Designing a minibinder against L-threonylcarbamoyladenylate synthase

The surface this binder covers lies mostly near the N-terminus of its target, an L-threonylcarbamoyladenylate synthase from unclassified Eubacteriales. It comprises a short strand, the helix that follows and a neighbouring segment from later in the chain, with hydrophobic side chains bordered by acidic ones. All structures and outcomes here are computed predictions, untested by experiment.

Target sequence: MYNREEECIILDSKKLNTYDIDNISTMLEQGRIVVFPTETVYGMACNGCNIESVKKIYHIKRREYEKPMMILIGNMGDLYKYIDIVEENTKKLIEKFWPGPLSLILKKSNLIPDYITNGSDKVCIRYTSNKVAQLIINKCDFPVVVTSANISNYENCQKLEQIVAQFKMNVDLYIEGGPIERNIPSTIVEVDKNEIKLIREGVIKEEEIYKCIQL

Starting binder, 63 residues: MKKRRYFRDLPVEEQLKIFRKKFGLENLKTNEELEEFLKKNPEYRPIFLFLFGAPSLEEVFKQ

Folding the sequences together gives this model.
């Protein structure tokens, strides 16, 4: 089927009101795929409790099924909803870097479906600092699954127009937040039995992570 | 570099065409048919008004 860029639905984040935010969250609830900005990259998001939406993201991204996706949250209350154990080193990292470009791999609660984590008892989670993303996510009564808005193994897209060219009408709604200057993903740290493991060095450098937990 | 067009800045007739295609409503050939569909199917109304940035169906279809 031919997909045209001119037929994509793109809204300006600067012109969204409260009713718009409510309706974006309703689109996610109904299984639609939405692209919105974050502080690191544009995110492609869906309702984590809708397996067909999750499968569609894997398909349109050409993402390997074994690669789990992450959860974005817009408030600290959601951390305690989706995560079973928040250990002392987790608290230190959160106090220093959240909201912000740190992703944590932590033991999930039963509210996170196992297909999100490819059967693992741990989920990758981040409290985004992007205000538009926070507003949308805070209206969602479900885990918001996100991944970078680019075809897998292609370079990250800094501008929404690049994302629109790749996915066209396969994404139901694009939210324009301007170019994202940083082309560096979040740093990923696993906390297990209060020990930390650096999984990916991104915006936050390894030395900043270790310095934080020494205090 | 091509200038991006926001949905809400498009002419109404173009917005309506895109909406029909996205939601599988291309069988509704006239604006009267589409408006009647939206009145009879209230689950589509909030999404429609949201996308168009409009307070009511009347505001969209009076044009």
């Amino acid at each position: 089927m031919y997909n045209r860029e001119e037929e994509c639905i793109i809204l300006d984040s600067k012109k969204l009101n409260t009713y718009d935010i409510d309706n974006i969250s309703t689109m996610l609830e109904q299984g639609r795929i939405v692209v919105f900005p974050t502080e690191t990259v544009y995110g492609m998001a869906c309702n984590g409790c809708n397996i067909e939406s999750v499968k569609k993201i894997y398909h349109i991204k050409r993402r390997e099924y074994e690669k789990p996706m992450m959860i974005l949250i817009g408030n600290m209350g959601d951390l305690y909803k989706y995560i079973d154990i928040v250990e002392e080193n987790t608290k230190k990292l959160i106090e220093k870097f959240w909201p912000g470009p740190l992703s944590l791999i932590l033991k999930k609660s039963n509210l996170i479906p196992d297909y999100i984590t490819n059967g693992s008892d741990k989920v990758c989670i981040r409290y985004t600092s992007n205000k538009v993303a926070q507003l949308i996510i805070n209206k969602c009564d479900f885990p918001v699954v996100v991944t970078s808005a680019n075809i897998s193994n292609y370079e990250n897209c800094q501008k929404l127009e690049q994302i629109v060219a790749q996915f066209k009408m396969n994404v139901d709604l694009y939210i324009e937040g301007g170019p994202i200057e940083r082309n560096i993903p979040s740093t990923i740290v696993e906390v297990d039995k209060n020990e930390i493991k650096l999984i990916r060095e991104g915006v936050i450098k390894e030395e900043e992570i270790y310095k934080c937990i020494q205090l | 570099m091509k200038k991006r067009r926001y949905f809400r800045d498009l002419p109404v007739e173009e917005q309506l065409k895109i909406f029909r295609k996205k939601f599988g409503l291309e069988n509704l050939k006239t604006n009267e048919e589409l408006e009647e569909f939206l009145k009879k199917n209230p689950e589509y109304r909030p999404i429609f008004l949201f996308l168009f940035g409009a307070p009511s169906l009347e505001e969209v279809f009076k044009q």

The binder's N-terminal loop runs along the target strand, where binder Phe7 makes a backbone hydrogen bond with target Ile10. Its first helix meets target Glu7, Ile9, Met169 and Asp172, and its third rests against the target helix. Each variant mutates the best design so far and is compared with it.

For L38A+L49I, the predicted outcome is a large loss of affinity. These positions, in the binder's second and third helices, make no stable contact with the target before or after. A smaller side chain and a beta-branched one may disturb the binder's own packing, but the interface offers no explanation.

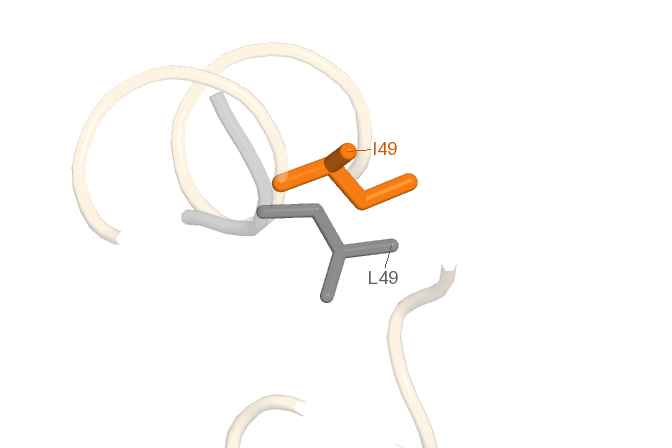
L49I is shown with the old side chain gray and the new one orange; target residues, blue in these close-ups, are too distant to appear. These views use one predicted model apiece and draw its polar contacts as dashes; only those that persist from model to model count as bonds in the text.

As a result of L10M+P46N, predicted affinity increases, and both mutations are kept. Binder Met10, in the loop, grazes target Glu6 and Cys8, where leucine had no lasting contact. In the third helix, Asn46 brushes target Tyr19 as well as Asn23, which proline already touched. Binder Glu43 also gains a hydrogen bond to target Gln30. Replacing proline may steady the helix, though neither mutation can be credited alone.

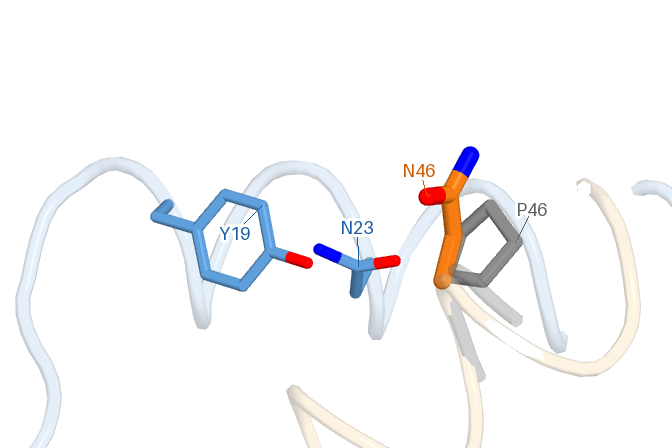
P46N is shown with target Tyr19 and Asn23.

Relative to the best design so far, R4L strengthens the modelled association and is carried forward. The loop's arginine only skimmed target Glu161, whereas leucine packs against Leu160, Glu161 and Glu176. Binder Met1 now reaches target Glu161, and binder Tyr6 hydrogen-bonds to target Glu176. Despite the acids, this patch seems to suit a compact nonpolar side chain.

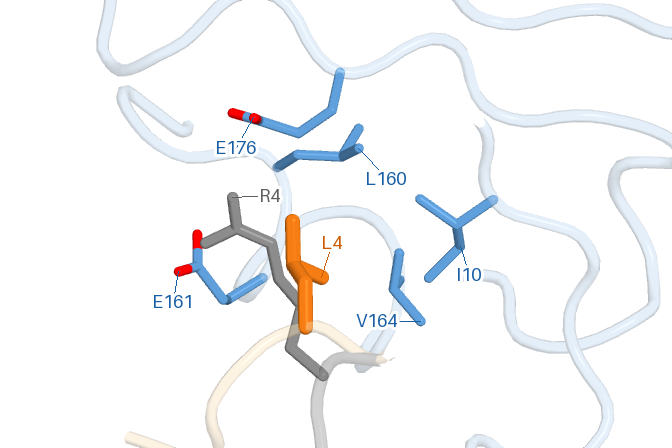
R4L is shown with target Ile10, Leu160, Glu161, Val164 and Glu176.

Following F7V+F23Y, the target is expected to be bound less well, so the pair is dropped. Binder Val7 retains the packing on target Ile9 and the backbone bond to Ile10. In the first helix, Phe23 lay against target Arg32, but tyrosine only grazes it and Met27. Either the smaller side chain at 7 or the looser fit at 23 could be responsible.

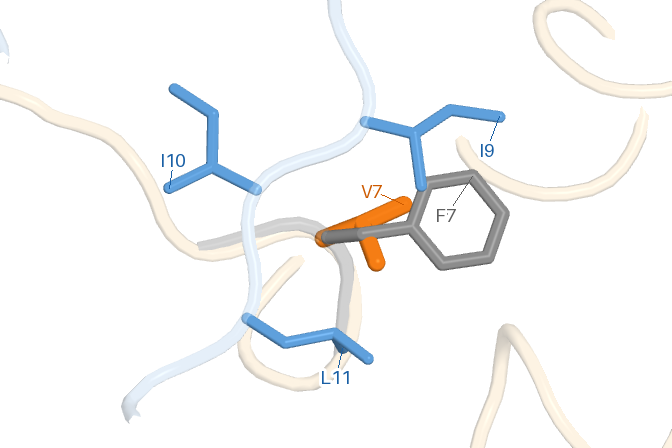
F7V is shown with target Ile9, Ile10 and Leu11.

For I47M, the prediction is essentially no change in affinity, and isoleucine stays. In this third-helix position, methionine exchanges light contacts with target Asn23, Met27 and Gln30 for firmer packing on Met27. Binder Phe50 meanwhile loses target Leu173, which may offset any benefit.

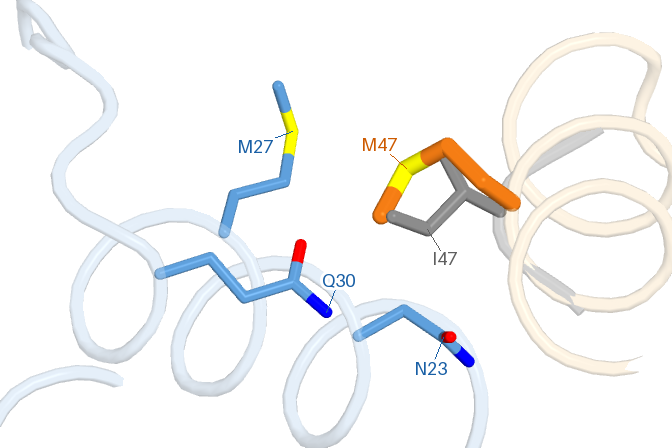
I47M is shown with target Asn23, Met27 and Gln30.

With I18N, computed affinity decreases, and the mutation is discarded. Ile18, in the binder's first helix, packs on target Glu7 and Ile9, while asparagine keeps only Glu7. Binder Tyr6 also loses its hydrogen bond to target Glu176. A small polar amide is probably poor cover for the hydrophobic strand.

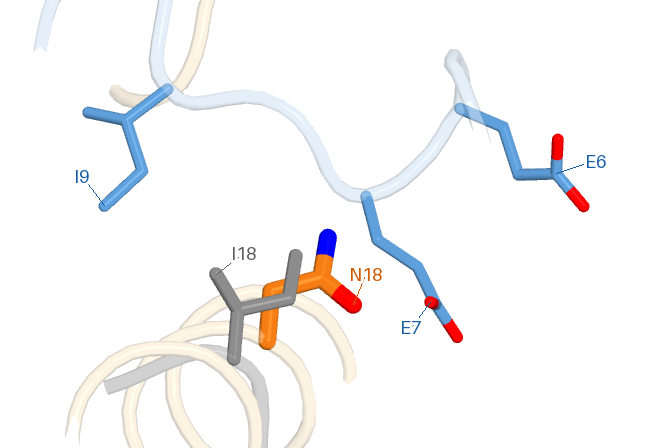
I18N is shown with target Glu6, Glu7 and Ile9.

Against the best design so far, I18M+F23A greatly weakens the predicted association and is set aside. Methionine is nonpolar, yet it too misses target Ile9, suggesting that shape matters at position 18. Alanine gives up the contact with target Arg32, and binder Tyr6 and Lys22 lose hydrogen bonds. The two mutations' effects cannot be separated.

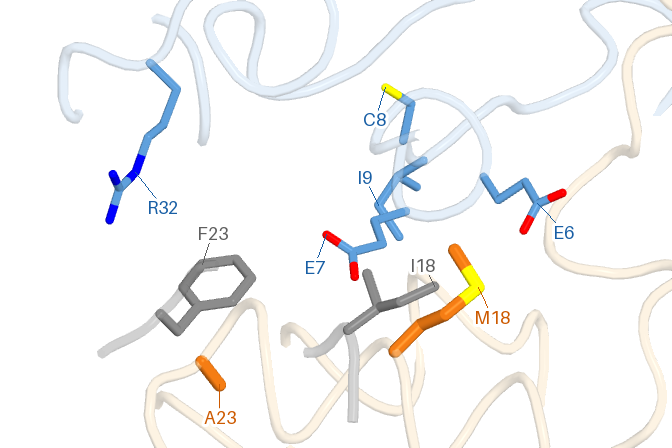
I18M+F23A is shown with target Glu6, Glu7, Cys8, Ile9 and Arg32.

After M10I, the target is predicted to be bound about as well as before, and methionine is retained. Isoleucine loses the faint contacts with target Glu6 and Cys8, so these appear to contribute little.

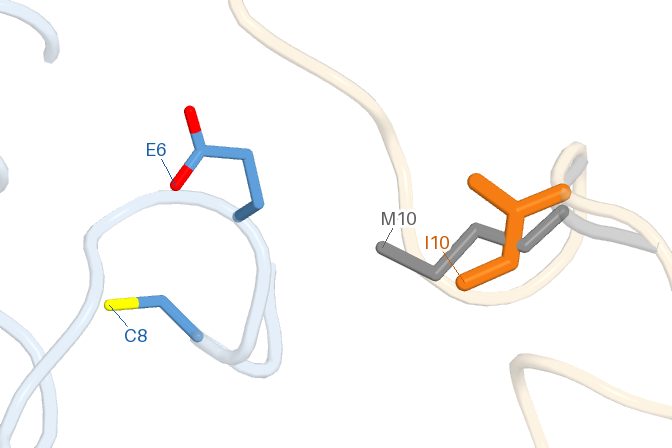
M10I is shown with target Glu6 and Cys8.

For E43G, the computed outcome is little change in affinity, and glutamate remains. Glycine removes both the packing and the hydrogen bond between this third-helix position and target Gln30. That bond seems dispensable, perhaps because water can readily replace it.

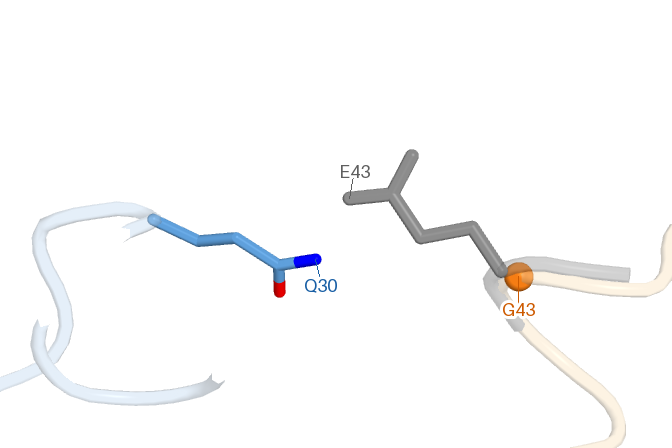
E43G is shown with target Gln30.

As a result of R8K+E14R, predicted affinity falls sharply, and neither mutation is kept. In the binder's loop, lysine still packs on target Leu11 but lacks arginine's salt bridge to Asp20. Arg14, in the first helix, merely brushes target Glu7 in addition to Glu6. The lost bridge is a plausible cause, since arginine reaches farther than lysine, but the pairing leaves this uncertain.

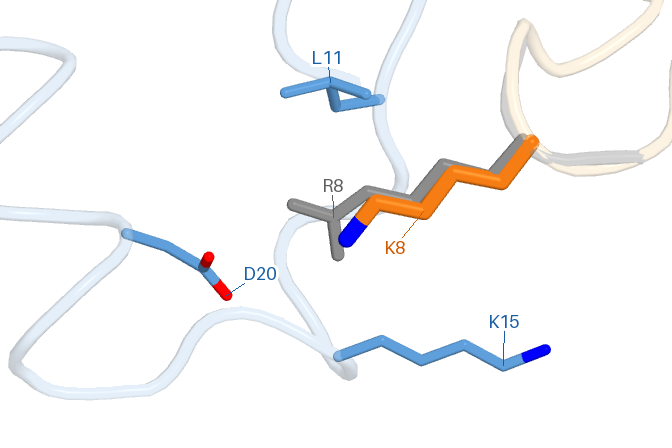
R8K is shown with target Leu11, Lys15 and Asp20.

Compared with the best design so far, F50Y makes the modelled association far weaker and is rejected. From the binder's third helix, Phe50 nestles among target Leu11, Asp20, Asn23, Ile24 and Leu173. The tyrosine variant cannot be placed reliably, so its contacts are unknown. This largely hydrophobic pocket may have no room or partner for a hydroxyl.

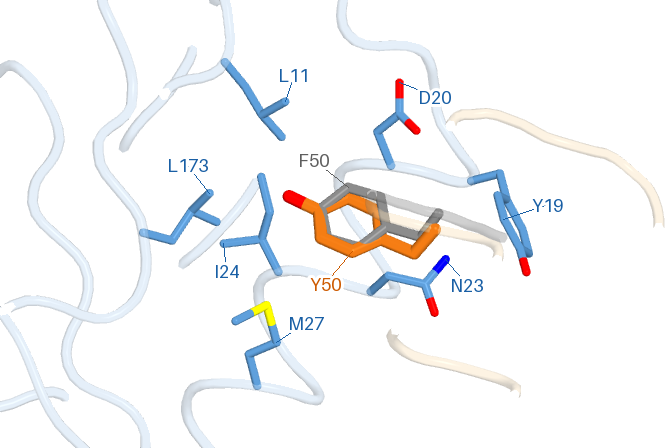
F50Y is shown with target Leu11, Tyr19, Asp20, Asn23, Ile24, Met27 and Leu173.

Following K22E, the target is expected to be held about equally well, so lysine stays. Lys22, in the binder's first helix, makes a salt bridge with target Asp172 and a hydrogen bond to the Met169 backbone. Glutamate loses both and sits near the like charge of Asp172, but keeps the packing on target Ile9 and pairs with Arg32. With both charges on offer, the exchange may roughly balance.

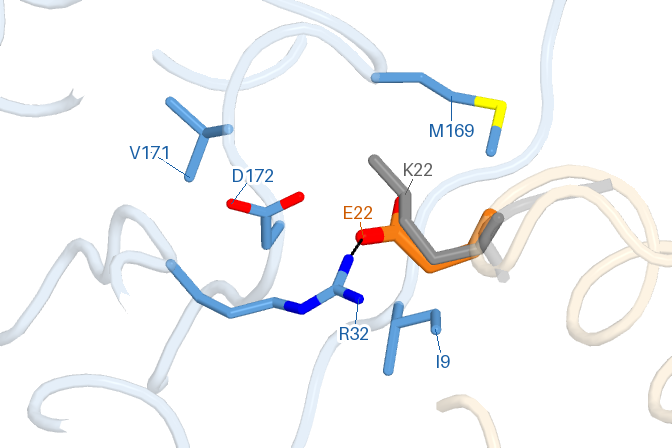
K22E is shown with target Ile9, Arg32, Met169, Val171 and Asp172.

For K17Y, the prediction is about the same affinity, and the mutation is not adopted. The first-helix lysine scarcely reaches target Glu7, while tyrosine packs against it and forms a hydrogen bond. An added contact with this loop evidently need not bring a gain.

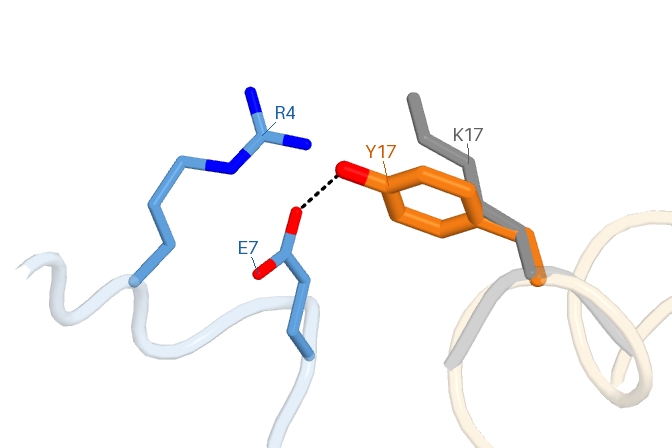
K17Y is shown with target Arg4 and Glu7.

With L4N+F23Q, computed affinity drops steeply, and both mutations are discarded. Binder Asn4 contacts target Ile10 and Glu161 but leaves Leu160 and Glu176, and binder Tyr6 loses its hydrogen bond. Gln23 only skims target Arg32. Two nonpolar contacts give way to amides, and either or both may explain the loss.

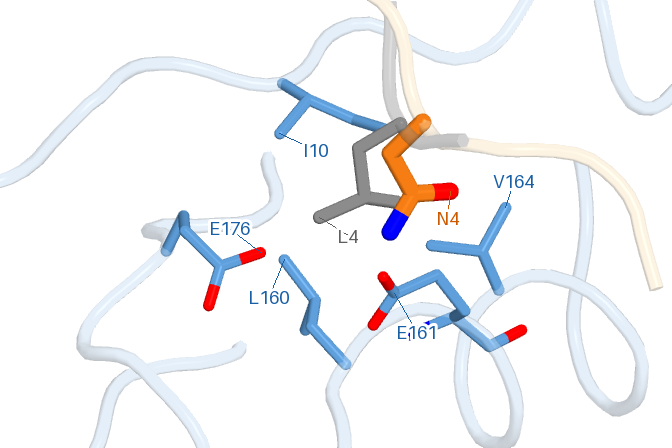
L4N is shown with target Ile10, Leu160, Glu161, Val164 and Glu176.

Relative to the best design so far, K22Q strengthens the predicted association and is kept. Glutamine preserves the packing on target Ile9 and the backbone bond to Met169, packs on Met169 too, and replaces the Asp172 salt bridge with a hydrogen bond. Binder Lys2 and Arg5 take over from Lys21 in pairing with target Glu7. A neutral amide may fit best here because it bonds without repelling either target Arg32 or Asp172.

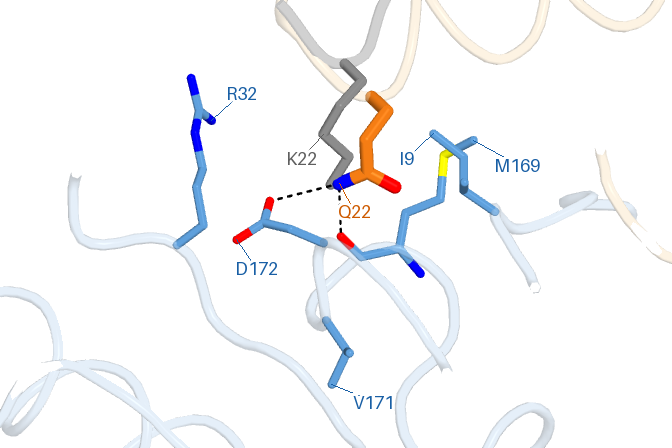
K22Q is shown with target Ile9, Arg32, Met169, Val171 and Asp172.

After F50K, the target is predicted to be bound much less well, and phenylalanine stays. Lysine forms a salt bridge with target Asp22 and still meets Asn23, but abandons Leu11, Asp20, Ile24, Met27 and Leu173. Several contacts of the binder's loop also disappear. The new charge pair apparently cannot make up for vacating the pocket.

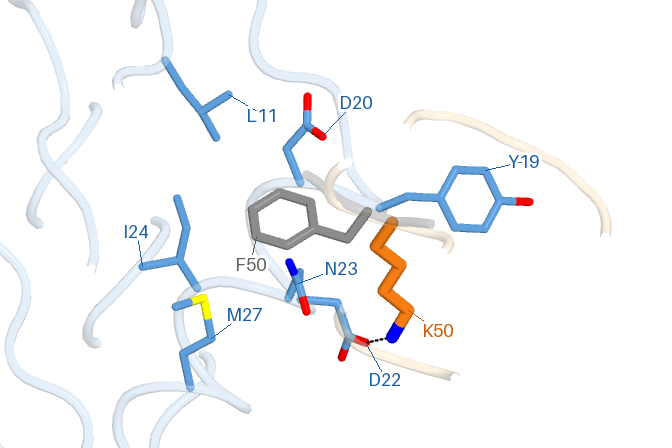
F50K is shown with target Leu11, Tyr19, Asp20, Asp22, Asn23, Ile24 and Met27.

The best design overall carries R4L+L10M+K22Q+P46N. It is predicted to bind far better than the starting design, with a confidently modelled interface.

Final binder: MKKLRYFRDMPVEEQLKIFRKQFGLENLKTNEELEEFLKKNPEYRNIFLFLFGAPSLEEVFKQ

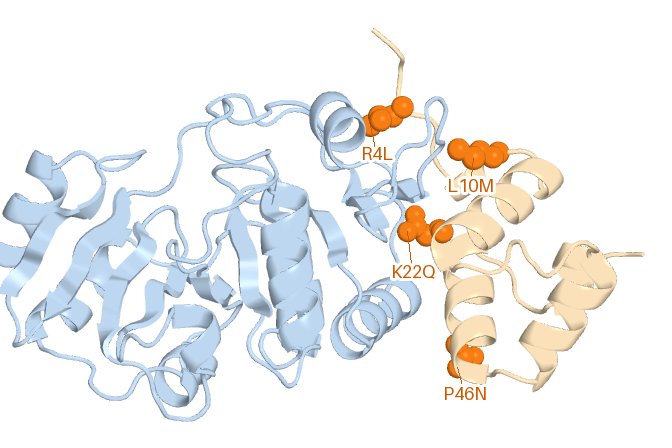
The final complex is shown with the target pale blue, the binder pale orange and the side chains that differ from the start as orange spheres.

The predictions favor nonpolar side chains that fit this target closely: binder Phe50 in the pocket around target Leu11, Ile24 and Leu173, binder Ile18 on target Ile9, and binder Leu4 against target Leu160. At binder position 22 they favor a neutral hydrogen-bonding side chain facing target Met169 and Asp172. Binder Tyr6 and Phe7 continue to line the target strand.

On evidence from paired mutations only, the predictions also favor keeping binder Arg8 beside target Asp20, binder Phe23 against target Arg32, and binder Leu38 and Leu49 away from the interface. Binder positions 10, 17, 43 and 47 tolerate the replacements tried. The clearest things to avoid are a hydroxyl or a charge at binder position 50 and a small polar side chain at 18.